# A nanobody against a Clostridium PadR-like regulator

The starting design is a 120-residue nanobody that sits against a glutamate-rich helix of its target, a PadR-like transcriptional regulator from Clostridium.

Target sequence: MSIKDFIPMSETAYYILLSLTEERHGYAVMQYVSKLTNERINLGPGTLYGTLSKLEKTDLVMITKQENKRKYYKITEQGEEVLEAEIQRIEELYTNGREVFSNGRK

Starting nanobody: QVQLVETGGGLVQAGGSLRLSCAASGNISSIMSMGWFRQAPGKQRELVAAIGRLGAARYADSVKGRFTISRDNTKGSVYLQMNSLKPEDTAVYYCAARVRITYPDYYQYWGRGTQVTVSS

The predicted pose of the binder on its target:
């Protein structure tokens, strides 16, 4: 599958993938995303684990270990590429949008 | 701009080992991922291994368990440890760096390549 098959990402998938640049179990992902977004995004377990399952099945994250029935996840190399591509897409959207409102010059 | 220089190629007996090095210079902070590609005569260039900024690695199936890619982000270096070499590993090996994601997908910077020859 090519990188373009994974973008644009949903906001939820983006933040979950971003949180997994460090190894985390699911509850830690929920806590991280809530804190990072100043509680704008509070993931429910269904959305969280459904998204984690999709990311794992498509090889964007991998399960690194399981302790006390908790699975730990971390981003894969393919996941890093997808994350970088999405960041690049967002940066282009932001830059072009700001250019339109700055005065139309360029 | 980024410049890439490969070293470490050569002639080696089957079953042997070789370590390739790639030194990056220029704007190395812009590099997202680095990889090793190879091209044998009459064949298309193929990915051998890639490594991301965070150290996650991906390998072609044909080299899994025999080759190990590693990266030193501080030096801007990438390495390929090649063990249990086979004659079919004979190729020119290229270091490549990605600074931007493109569609179609390609790496923006390439070294000149280093020849690896595995004799029986």
């Amino acid at each position: 599958m090519s990188i373009k098959d994974f973008i644009p990402m949903s906001e939820t998938a983006y933040y979950i993938l971003l949180s997994l640049t460090e190894e985390r179990h699911g509850y830690a992902v929920m806590q991280y995303v809530s804190k990072l977004t100043n509680e704008r995004i509070n993931l429910g377990p269904g959305t969280l684990y459904g998204t984690l399952s999709k990311l794992e099945k498509t090889d964007l994250v991998m399960i690194t270990k399981q302790e006390n029935k908790r699975k730990y996840y971390k981003i894969t190399e393919q996941g890093e590429e997808v994350l970088e591509a999405e960041i690049q897409r967002i940066e282009e959207l932001y830059t072009n949008g700001r250019e339109v409102f700055s005065n139309g010059r360029k | 701009q980024v410049q890439l220089v490969e070293t470490g190629g050569g002639l080696v007996q089957a079953g042997g080992s070789l370590r390739l090095s790639c030194a990056a210079s220029g704007n190395i902070s812009s590099i997202m991922s680095m990889g090793w590609f190879r091209q044998a005569p009459g064949k298309q260039r193929e990915l051998v291994a890639a490594i991301g900024r965070l150290g996650a690695a991906r390998y072609a199936d044909s080299v899994k368990g025999r080759f190990t890619i590693s990266r030193d982000n501080t030096k801007g270096s990438v390495y390929l440890q090649m063990n249990s070499l086979k004659p079919e590993d004979t190729a020119v090996y290229y270091c490549a760096a990605r600074v931007r994601i493109t569609y179609p997908d390609y790496y923006q910077y390439w070294g000149r390549g280093t020849q690896v020859t595995v004799s029986s």

The structures and outcomes here are all computed predictions, and none has been checked experimentally. Numbering runs sequentially along each chain, without an antibody scheme.

In CDR1, Met32 rests on the target's Glu84. In CDR2, Leu54 lies against target Thr21 and Glu80, and Ala56 against Thr76 and Glu77. The binder's Arg53, Arg58 and Arg98 form salt bridges along the helix, while Ile101 and Tyr103 of CDR3 reach the target's N-terminal segment. Each round mutates the template, the best nanobody so far, and is judged against it.

## Round 1: leucine 54 to phenylalanine, alanine 56 to glycine, threonine 102 to aspartate

When these mutations are introduced, predicted binding improves. Phe54 keeps the leucine's contacts and adds a backbone hydrogen bond to target Lys74. Gly56 gives up the alanine's packing, and its backbone, like that of Gly55, now bonds to target Glu80. Position 102 has no stable contact either way.

The binder's Ser33 and Ala50 engage target Glu77, although Arg53 loses its bridge to Glu84 and Arg58 its bridge to Glu81. CDR2 seems to settle closer, but no single mutation can take the credit. All three enter the template.

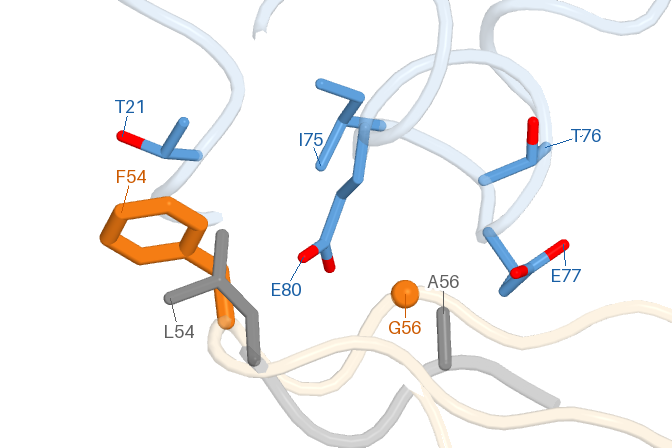
Leucine 54 to phenylalanine and alanine 56 to glycine near Thr21, Glu77 and Glu80, with old side chains gray, new ones orange and target residues blue. The close-ups each come from a single predicted structure, whose polar contacts are dashed; the discussion ignores those that don't recur across predictions.

## Round 2: glycine 55 to tyrosine, arginine 58 to serine, tyrosine 107 to arginine

Binding-wise, this variant is predicted to be severely impaired. It has no reliable pose. Serine cannot replace Arg58's salt bridge to target Glu77, and a ring at 55 may crowd the turn at Glu80. Tyr107 only grazed the target, but its share of the loss is unknown.

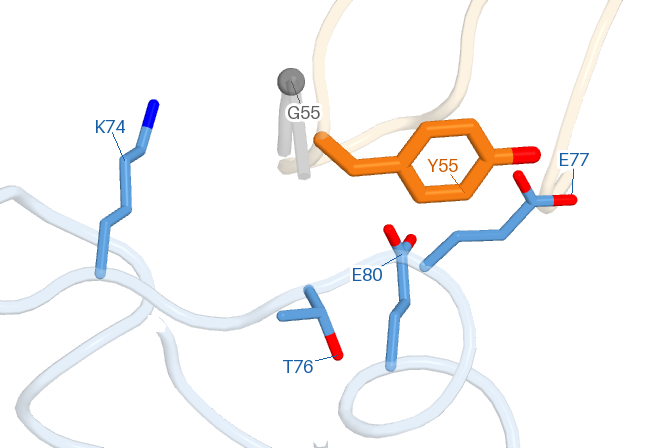
Glycine 55 to tyrosine, with target Lys74, Thr76, Glu77 and Glu80.

## Round 3: alanine 50 to arginine

Arginine here is expected to leave the nanobody binding much less tightly. It keeps the alanine's packing on target Glu77 and bridges to Glu77 and Glu81. However, the binder's Arg98 loses Glu81, and Ala57 loses its main-chain bond to Glu77. The new charge apparently displaces existing partners, which is a poor trade.

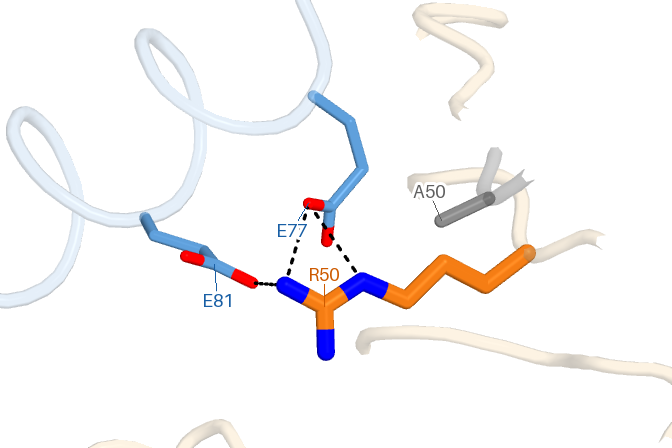
Alanine 50 to arginine, with target Glu77 and Glu81.

## Round 4: glycine 52 to arginine

With this mutation in the template, predicted binding weakens sharply. Gly52 just brushes target Glu77 and Glu80, and the variant cannot be placed with confidence. The charge suits those neighbors, so I suspect a lack of room.

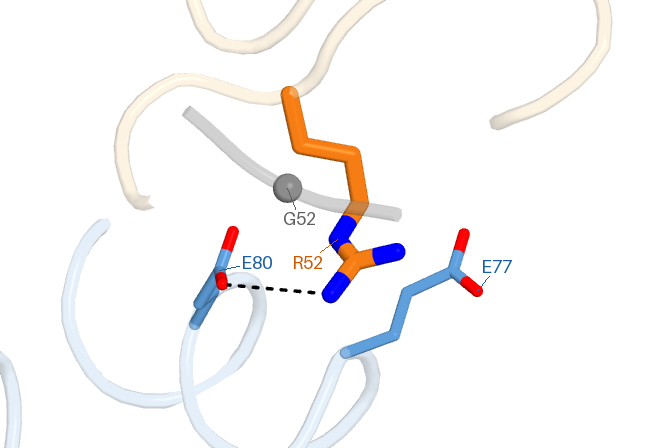
Glycine 52 to arginine, with target Glu77 and Glu80.

## Round 5: arginine 53 to glycine

In modelled binding, the Gly53 variant is essentially unchanged. Arg53 was bonding to target Glu80 through its backbone, which glycine does equally well, and the binder's Arg58 regains Glu81. The side chain looks dispensable, but the template keeps it.

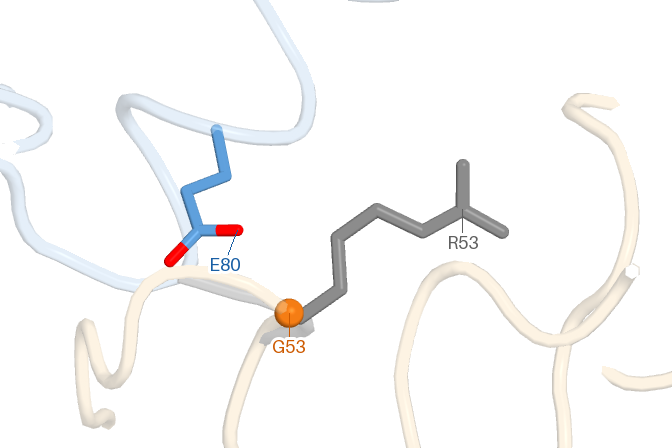
Arginine 53 to glycine, with target Glu80.

## Round 6: glycine 55 to leucine

Leucine here is predicted to leave the nanobody binding less tightly. The pose changes: Leu55 packs against target Glu80, Leu83 and Glu84, and its backbone bonds to Glu84 instead of Glu80. The extra packing seems not to repay the disturbance to the turn.

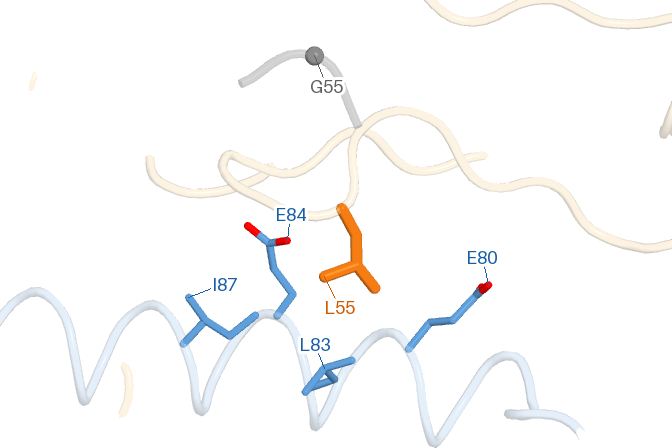
Glycine 55 to leucine near target Glu80, Leu83 and Glu84, with the old binder laid onto the new pose.

## Round 7: phenylalanine 54 to leucine, isoleucine 101 to proline, tyrosine 107 to phenylalanine

When these go into the template, computed binding falls steeply. No convincing pose remains. Ile101 had packed on target Ile3, Glu81 and Ala85, and proline could reshape CDR3. The variant also loses the ring at 54 and the hydroxyl at 107, so the cause is unresolved.

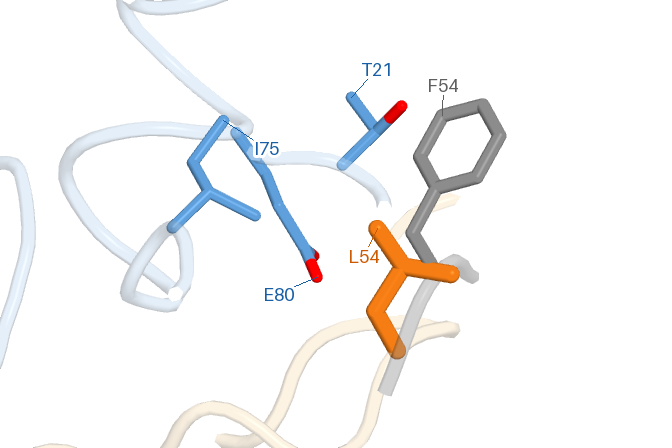
Phenylalanine 54 to leucine, with target Thr21, Ile75 and Glu80.

## Round 8: phenylalanine 54 to leucine, glycine 56 to alanine, alanine 57 to threonine

Predicted binding is impaired in this variant. Leu54 lacks the backbone bond to target Lys74, Ala56 again packs on Thr76 and Glu77, and position 57 loses its main-chain bond to Glu77. The binder's Ser33 also releases Glu77. The starting salt bridges of Arg53 and Arg58 return, suggesting that they matter less than a closely seated loop.

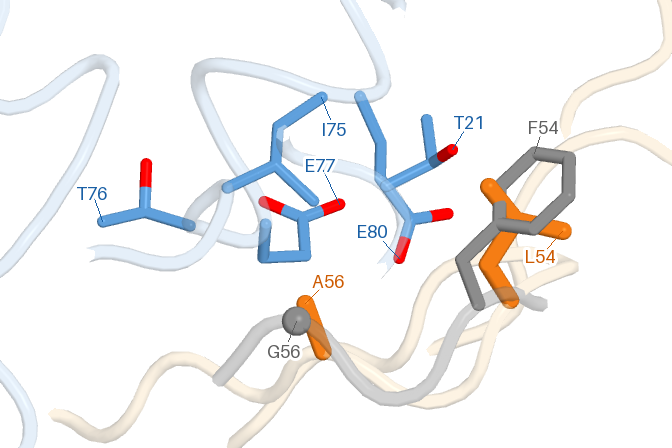
Glycine 56 to alanine and phenylalanine 54 to leucine, with target Thr21, Thr76, Glu77 and Glu80.

## Round 9: alanine 50 to lysine, glycine 52 to glutamine, phenylalanine 54 to lysine

These mutations are expected to leave binding far weaker. The complex has no dependable arrangement. Long side chains replace two small residues beside target Glu77, and the ring against Thr21 is gone. Any of these could be responsible.

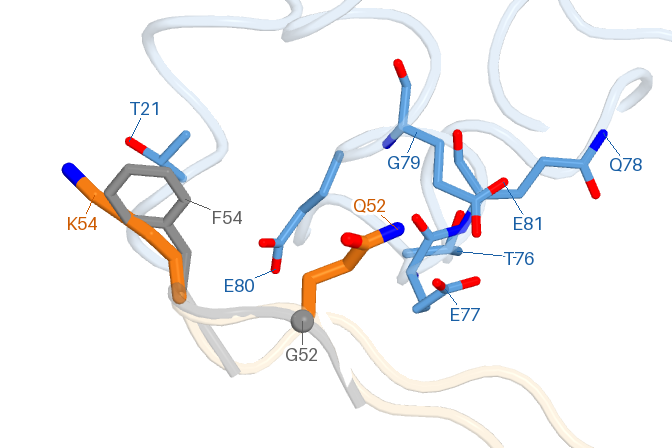
Phenylalanine 54 to lysine and glycine 52 to glutamine, laid onto the earlier pose near target Thr21, Glu77 and Glu80.

## Round 10: tyrosine 103 to arginine

When arginine is introduced here, predicted binding improves. Neither it nor the template's tyrosine holds a lasting contact, so the contacts offer no explanation. Long-range attraction to the acidic helix is one possibility. Arg103 is carried forward.

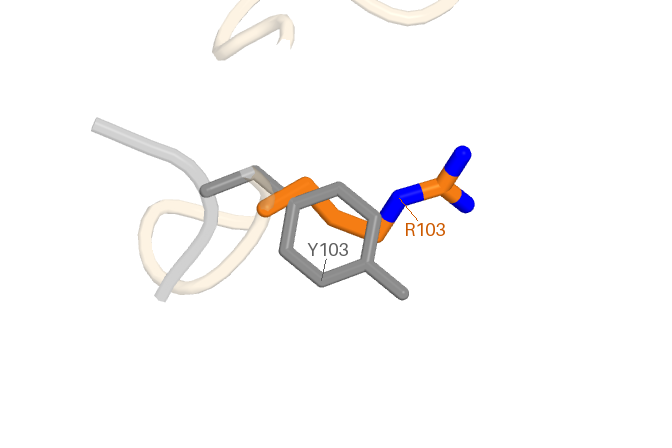
Tyrosine 103 to arginine, with no target residue close enough to be drawn.

## Round 11: methionine 32 to lysine

Binding-wise, the Lys32 variant is predicted to be impaired. Methionine packs against target Glu84, whereas lysine hardly reaches it and forms no salt bridge. This spot appears to reward nonpolar contact more than opposite charge.

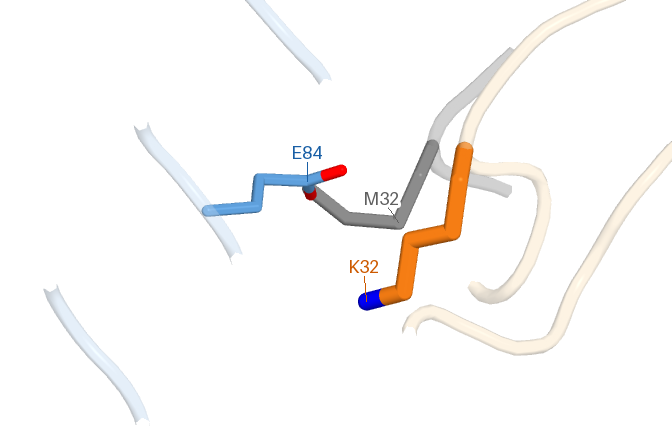
Methionine 32 to lysine, with target Glu84.

## Round 12: glycine 56 to serine, arginine 58 to histidine, arginine 98 to tyrosine

This set is modelled as binding much less tightly. No pose is trustworthy. In the template, Arg58 bridges to target Glu77 and Glu81, and Arg98 to both of those and Glu84. Neither replacement is reliably positive, and serine may also crowd the turn at Glu80.

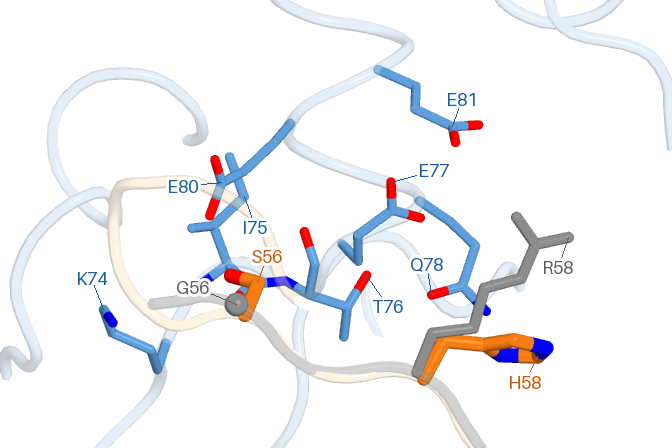
Glycine 56 to serine and arginine 58 to histidine, laid onto the earlier pose near target Glu77, Glu80 and Glu81.

## Round 13: glycine 52 to asparagine

With asparagine in this position, predicted binding is greatly weakened. The pose is again uncertain. Even a modest neutral side chain seems too much beside target Glu77 and Glu80, or the loop may need glycine's backbone freedom.

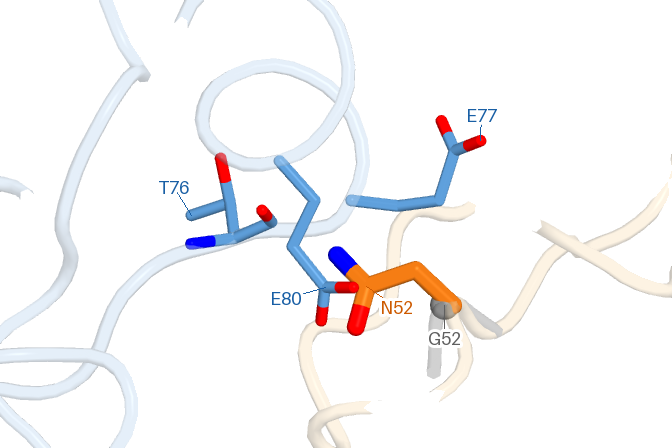
Glycine 52 to asparagine, laid onto the earlier pose near target Thr76, Glu77 and Glu80.

## Round 14: glycine 52 to lysine

Computed binding of the Lys52 variant is badly impaired. It finds no settled position on the target. Like arginine, lysine complements the nearby glutamates, yet presumably cannot fit where glycine does.

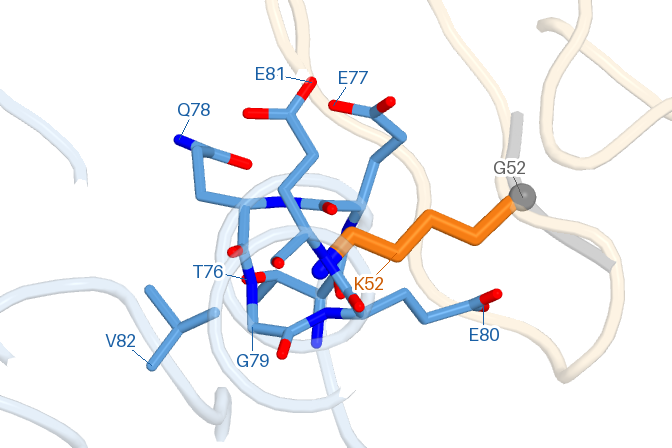
Glycine 52 to lysine, laid onto the earlier pose near target Glu77, Glu80 and Glu81.

## Round 15: glycine 56 to glutamine

Glutamine here is expected to leave the nanobody binding far less tightly. Gly56 bonds to target Glu80 through its backbone, and the variant has no credible pose. Alanine already pressed on target Thr76 and Glu77, so a longer side chain probably holds the loop away.

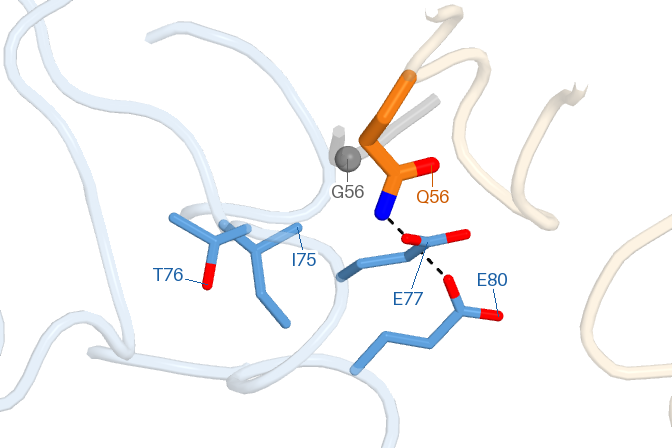
Glycine 56 to glutamine, with target Ile75, Thr76, Glu77 and Glu80.

## Round 16: arginine 58 to leucine

When leucine is introduced here, predicted binding weakens. The bridges to target Glu77 and Glu81 disappear, and the nanobody shifts so that Leu58 lies against target Met62, Thr64 and Thr76. The arginine likely helps hold the binder in register on the helix.

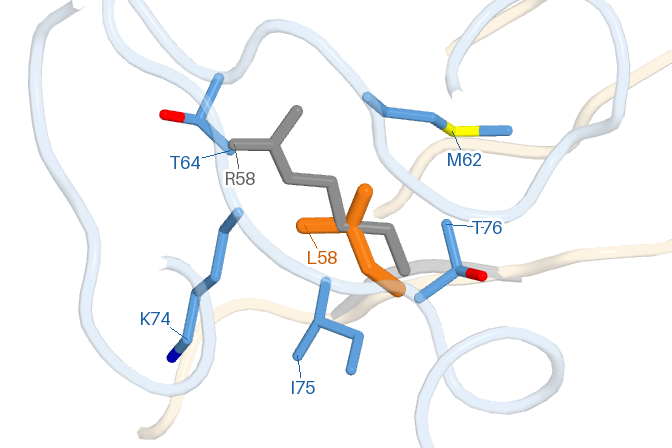
Arginine 58 to leucine near target Met62, Thr64 and Thr76, with the old binder laid onto the new pose.

## Round 17: serine 33 to glutamate, glycine 52 to serine, arginine 58 to asparagine

This variant's predicted binding is heavily impaired. It cannot be positioned reliably. All three sites face target Glu77: a like charge replaces Ser33's hydrogen bond, position 52 gains a side chain, and Arg58's charge is lost. Their effects cannot be separated.

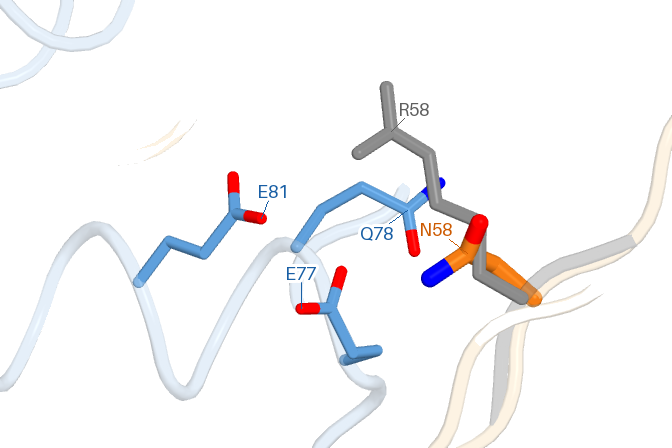
Arginine 58 to asparagine, laid onto the earlier pose near target Glu77, Gln78 and Glu81.

## Round 18: alanine 57 to threonine

Threonine here is predicted to leave the nanobody binding more tightly. The main-chain bond to target Glu77 persists and nothing new appears, so the contacts do not explain the gain. A beta-branched residue may steady the extended backbone. This hints that the loss in round 8 came from the accompanying mutations, although that template differed. Thr57 is kept.

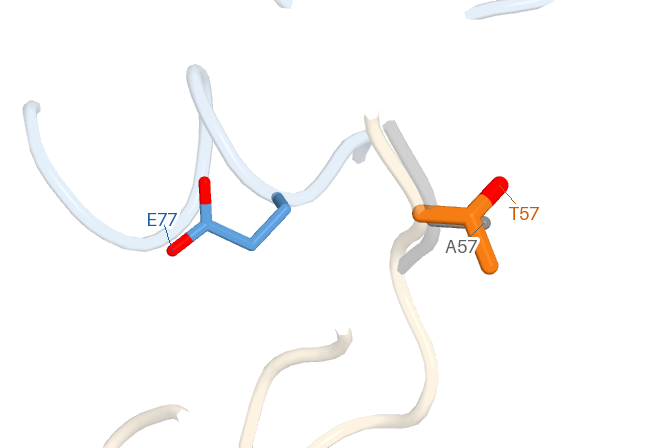
Alanine 57 to threonine, with target Glu77.

## Round 19: tyrosine 107 to serine

With serine in this position, modelled binding weakens. Tyr107 only skims target Glu77 and Glu81, and serine makes no lasting contact. The binder's Arg100 gains a bridge to Glu84, but Arg98 loses Glu77 and Ile101 leaves Ile3 and Glu81. The ring may therefore brace CDR3.

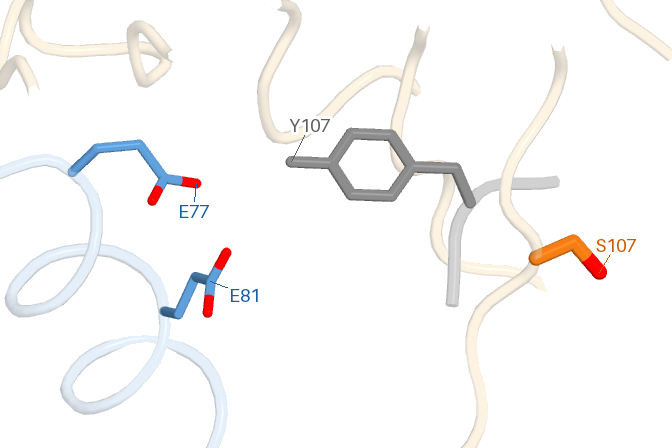
Tyrosine 107 to serine, with target Glu77 and Glu81.

## The resulting design

The best design is the template from round 18, carrying Phe54, Gly56, Thr57, Asp102 and Arg103. Its predicted binding is far better than the starting nanobody's, and its interface is modelled with confidence.

Final nanobody: QVQLVETGGGLVQAGGSLRLSCAASGNISSIMSMGWFRQAPGKQRELVAAIGRFGGTRYADSVKGRFTISRDNTKGSVYLQMNSLKPEDTAVYYCAARVRIDRPDYYQYWGRGTQVTVSS

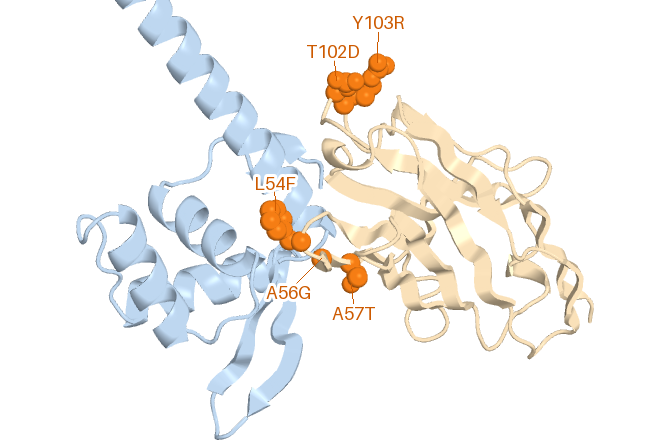
The whole final complex, with the target pale blue, the binder pale orange and the side chains that differ from the start as orange spheres.

## What this target wants from a binder

The predictions favor a compact CDR2 whose backbone meets the acidic helix. Binder residues 53 to 56 hydrogen-bond to target Glu80 through their main chain, and Thr57 does so to Glu77. Glycine is preferred at 52, 55 and 56, and a small residue at 50, with Ser33 as a short hydrogen-bond donor to Glu77.

Around this core, the models favor arginines at 58 and 98 to pair with target Glu77, Glu81 and Glu84. Nonpolar packing comes from Met32 on Glu84, Phe54 on Thr21 and Glu80, and Ile101 on Ile3 and the helix. Thr57, Arg103 and Tyr107 appear to help indirectly, whereas the side chain at 53 seems optional.

They argue against bulk in the CDR2 turn, removing the charge at 58, and adding positive residues simply because a glutamate is near. At 32, 50 and 52, that last move lowers predicted binding: charge seems useful only where it preserves the close fit.